# Side-chain swaps in a nanobody against ribosomal protein L7A

## The starting interface

The target was large subunit ribosomal protein L7A from Candidatus Fimimonas, possibly a single domain of it.

Target sequence: MDNNTERTVVGKKQILRFTKANELKRIRIATDADADYVRAIVSVAKAHNVPVETEDTMEQIAHRYGIDVPCGAVGFLK

Starting nanobody: QVQLQESGGGLVQAGGSLRLSCAASGSTSGIDYMGWYRQAPGKQREFVAISRSRGTKYAGSVKGRFTISRDNAKNTVYLQMNSLEPEDTAVYYCNVYVKGIVYWGQGTQVTVSA

All structures and binding outcomes were computed, with none measured in the laboratory. Numbering is sequential along each chain.

The nanobody's CDR3 lay along a target strand, with Gly100 and Val102 pairing backbone to backbone with target Val10 and Thr8. Binder Tyr97 packed on target Val10, and Ile101 on target Phe18 and Leu77. Binder Tyr33, Ile50, Arg52 and Asn95 met the target loop spanning Gly66 to Asp68, while framework residues reached the target's N-terminus and Arg64 to Gly66.

Each trial made one swap in the parent sequence, the best design up to that point.

## CDR3 and CDR2 side chains

The Ile101Leu form was predicted to perform far worse than the parent sequence. Isoleucine had packed on target Phe18 and Leu77, whereas its isomer gave no reliable docking, suggesting that shape mattered as well as hydrophobicity.

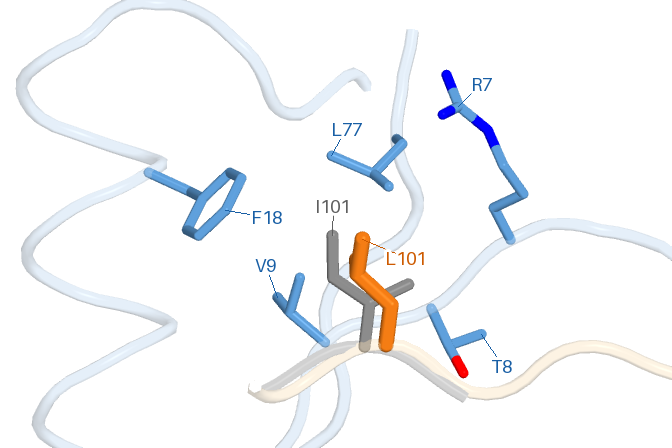
Ile101Leu near target Val9, Phe18 and Leu77, with the old side chain gray, the new one orange and target residues blue. In every panel, a dashed line is a polar contact in that particular model; the text goes by what most predictions agree on, which may be fewer bonds.

Lys99Gly in CDR3 strongly favored predicted binding and was carried forward. The lysine's backbone had hydrogen-bonded to target Gln14, which glycine only grazed. The contacts did not explain the gain, though glycine may have let the loop turn more easily.

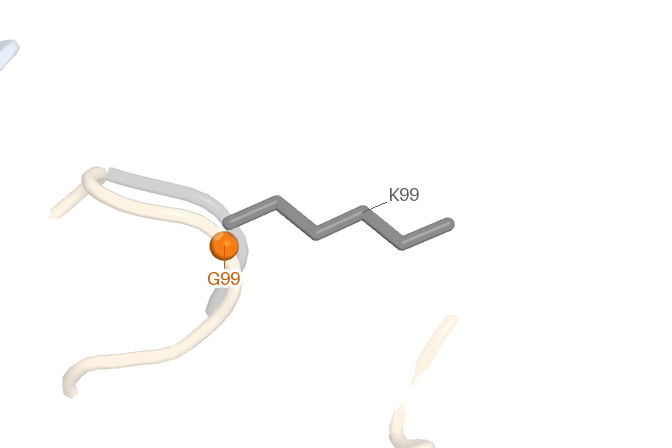
Lys99Gly, with no target residue close enough to be drawn.

With Ile50Asp applied in CDR2, predicted binding was reduced. Packing on target Asp68 disappeared, plausibly because the two carboxylates repelled. Binder Tyr37 and Tyr97 gained hydrogen bonds to the target backbone, but Tyr33 lost its hold on target Gly66 and Asp68.

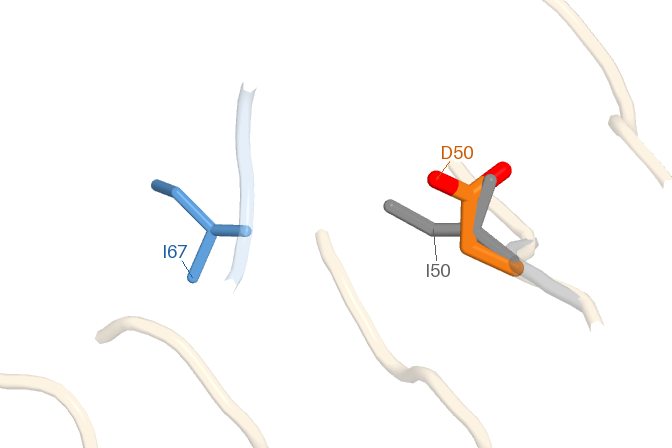
Ile50Asp near target Ile67, with the old binder laid onto the new pose.

When Tyr97Phe was applied in CDR3, predicted binding went up, and the swap was kept. The ring still packed on target Val10 and now also reached Val69. Removing the hydroxyl probably suited these nonpolar neighbors.

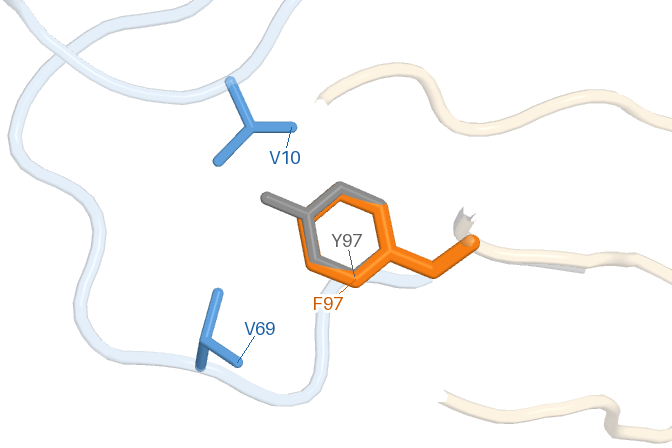
Tyr97Phe with target Val10 and Val69.

Ile101Ser was expected to compromise binding severely. The packing on target Phe18 and Leu77 gave way to an uncertain placement of the binder. A small polar side chain presumably could not cover this hydrophobic patch.

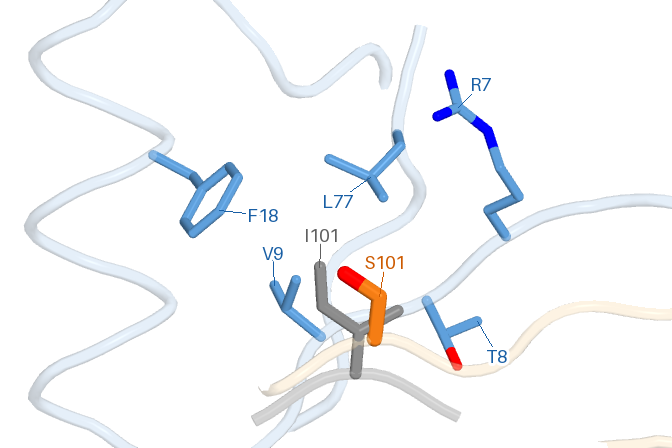
Ile101Ser near target Val9, Phe18 and Leu77.

## CDR1 and CDR2 at target Asp68

The Tyr33Phe form performed better than the parent sequence in the prediction and replaced it. Phenylalanine gave up the hydrogen bonds to the backbone of target Gly66 and Asp68 but still packed on Asp68. The ring appeared to be the useful part, although the contacts did not show why losing the hydroxyl helped.

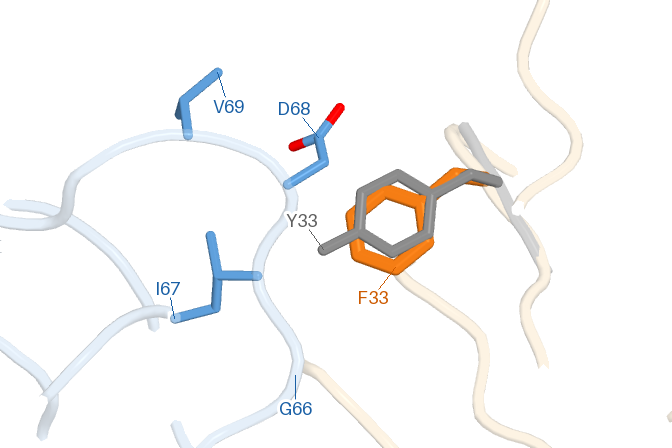
Tyr33Phe beside target Gly66, Ile67, Asp68 and Val69.

Arg52Lys had an essentially neutral influence on predicted binding and was not retained. Arginine, initially salt-bridged to target Asp68, made only marginal contact in this parent sequence. Lysine restored the bridge, but the charge pair evidently added little, perhaps because water competed for it.

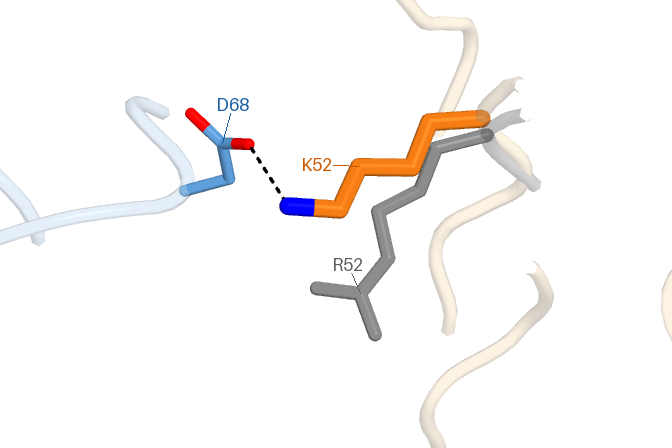
Arg52Lys with target Asp68.

## CDR3 along the target backbone

With Asn95Phe applied, modelled binding was greatly reduced. Asparagine had hydrogen-bonded to the backbone of target Gly66, and the variant had no dependable binding geometry. Phenylalanine's side chain cannot supply that bond and may also have been too bulky.

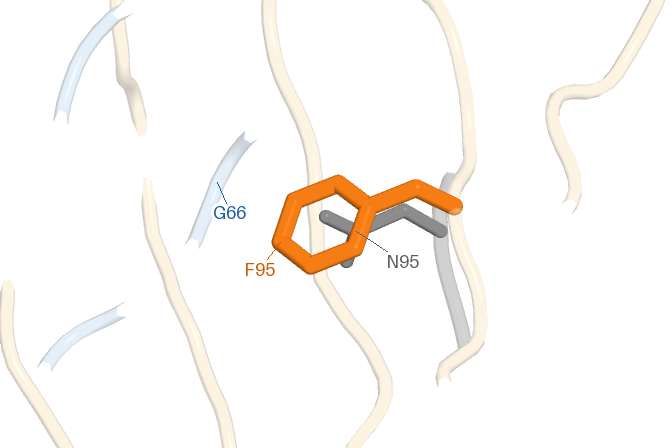
Asn95Phe near target Gly66.

Gly100Val sent predicted binding sharply down. Valine packed on target Gln14 and Phe18, but the backbone pairing with Val10 was lost, as was the packing of binder Phe33 and Phe97. New framework contacts with target His63 and Asn4 did not compensate. The branched side chain probably pushed the loop out of position.

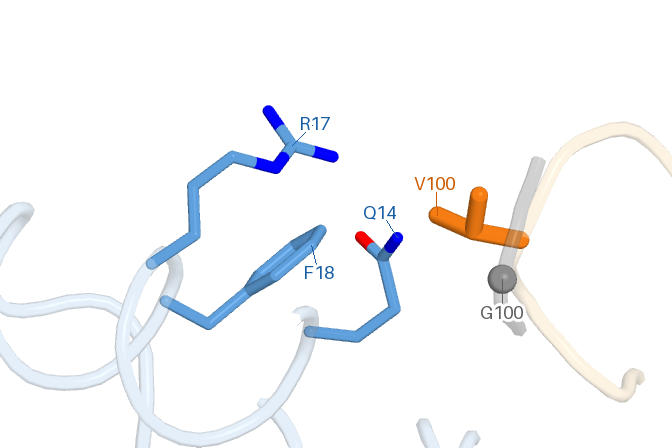
Gly100Val with target Gln14, Arg17 and Phe18.

Asn95Ser was predicted to impair binding heavily. In place of a complex with a hydrogen bond to target Gly66, the model gave no trustworthy arrangement. Serine is polar but shorter, so together with the phenylalanine result this pointed to a need for asparagine's reach and amide group.

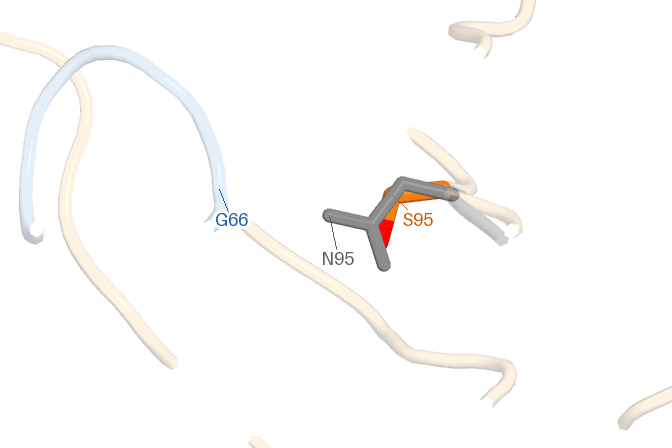
Asn95Ser near target Gly66.

The Val102Thr form fared far worse than the parent sequence in the model. Valine had paired with target Thr8 through its backbone, yet the similarly shaped threonine left the docking unresolved. That bond alone did not explain the loss, and the site may require a nonpolar side chain.

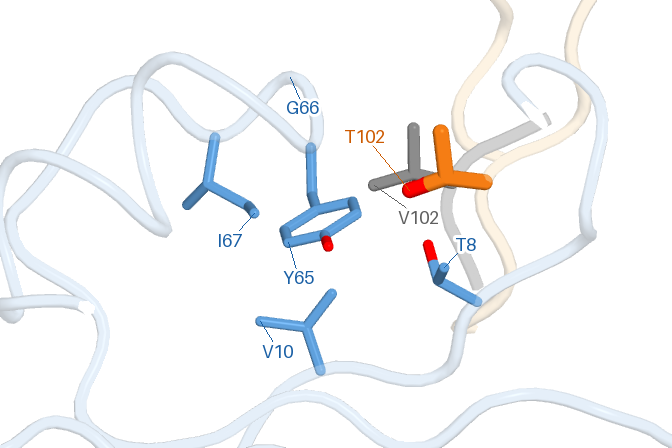
Val102Thr near target Thr8, Val10, Tyr65 and Ile67.

## Nonpolar positions in CDR1 and CDR3

Phe33Ile strongly disfavored predicted binding. Packing moved from target Asp68 to Ile67, and binder Asn95 lost its hydrogen bond to target Gly66, while the framework gained contacts with target His63 and Asn4. A flat ring, shared by tyrosine and phenylalanine, seemed to seat the binder better.

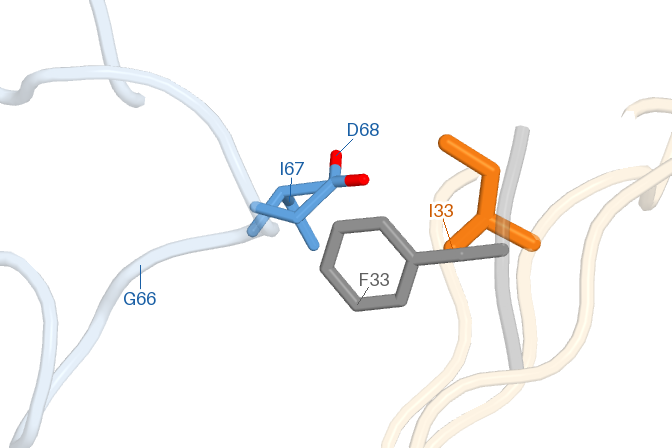
Phe33Ile beside target Gly66, Ile67 and Asp68.

With Gly99Phe applied, expected binding was much reduced. This was despite a restored backbone hydrogen bond to target Gln14 and the loss of a like-charge approach between binder Asp32 and target Asp68. As with lysine, the contacts did not account for the ranking, which again suggested that the loop benefited from glycine's flexibility.

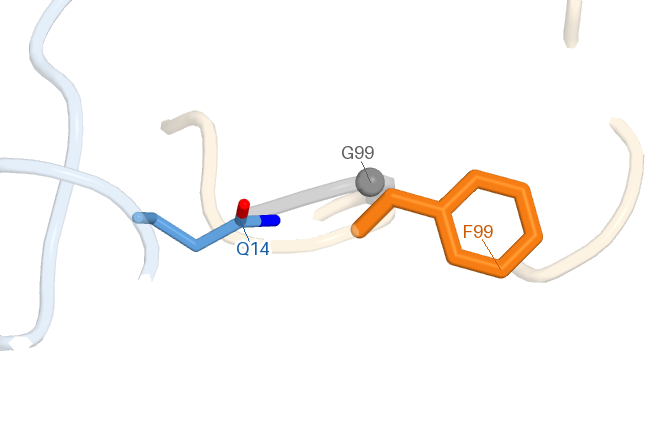
Gly99Phe with target Gln14.

When Phe97Asp was applied, predicted binding fell steeply. The ring had rested on target Val10, and without it the binder could not be placed with confidence. A short, charged side chain was probably a poor match for this nonpolar surface.

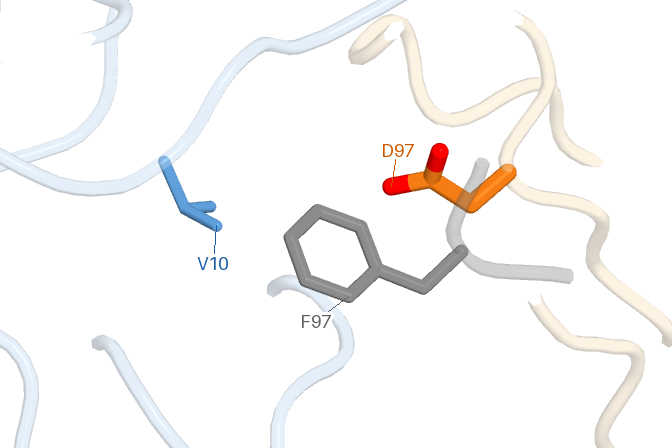
Phe97Asp near target Val10.

Ile101Phe was expected to weaken binding substantially. Isoleucine by then packed on target Val9, Phe18 and Leu77, whereas the larger ring yielded no convincing complex. Taken with leucine and serine, this implied a close fit to isoleucine's size and branching.

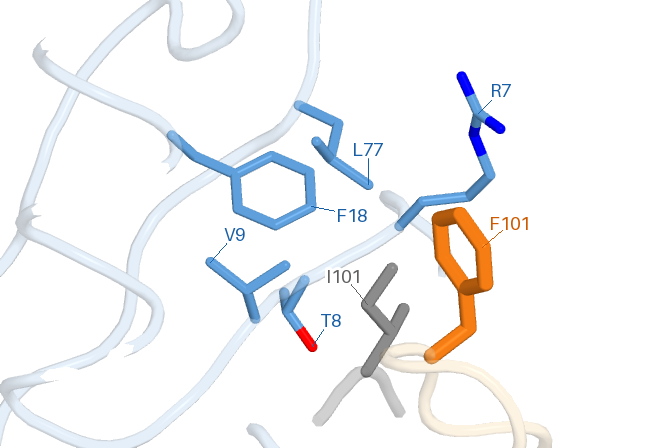
Ile101Phe near target Val9, Phe18 and Leu77.

The Val102Leu form was predicted to perform far worse than the parent sequence. The model no longer settled on a reliable complex, where valine had paired with the backbone of target Thr8. Since threonine also fared poorly, the position probably needed both valine's nonpolar character and its compact, strand-favoring shape.

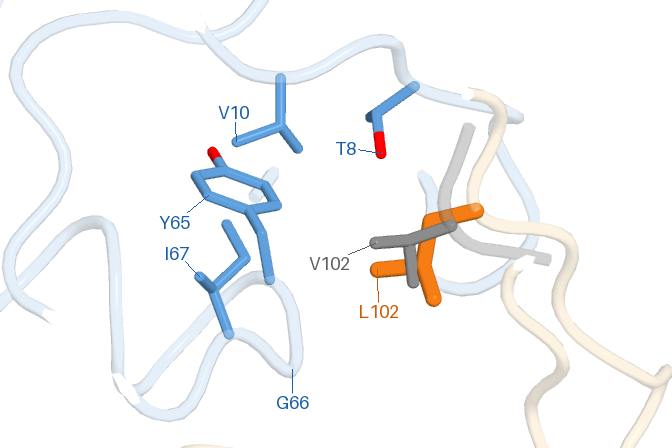
Val102Leu near target Thr8, Val10, Tyr65 and Ile67.

## The final design

The best design was Tyr33Phe + Tyr97Phe + Lys99Gly. It had a confidently modelled interface and far better predicted binding than the starting nanobody.

Final sequence: QVQLQESGGGLVQAGGSLRLSCAASGSTSGIDFMGWYRQAPGKQREFVAISRSRGTKYAGSVKGRFTISRDNAKNTVYLQMNSLEPEDTAVYYCNVFVGGIVYWGQGTQVTVSA

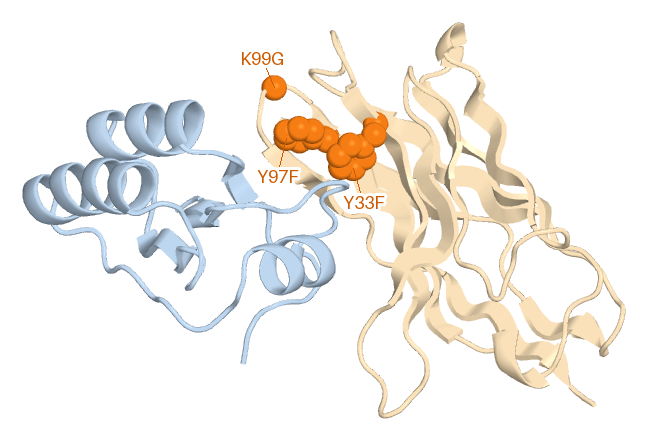
The final complex, with the target pale blue, the binder pale orange and the side chains that differ from the start as orange spheres.

## What the target wants from a binder

The predictions favored a CDR3 paired with the target backbone at Thr8 and Val10, with glycine at binder positions 99 and 100 and valine at 102. They also favored isoleucine at 101 against target Val9, Phe18 and Leu77, phenylalanine at 97 on target Val10, and asparagine at 95 bonding to target Gly66.

At target Asp68, packing by binder Phe33 and Ile50 was preferred, while arginine and lysine served about equally at 52. Framework contacts, including those of binder Arg45 and Trp104, persisted but were not tested.

The predictions argued against aspartate at binder positions 50 or 97, bulk at 99 or 100, loss of the ring at 33, and even conservative swaps at 95, 101 and 102.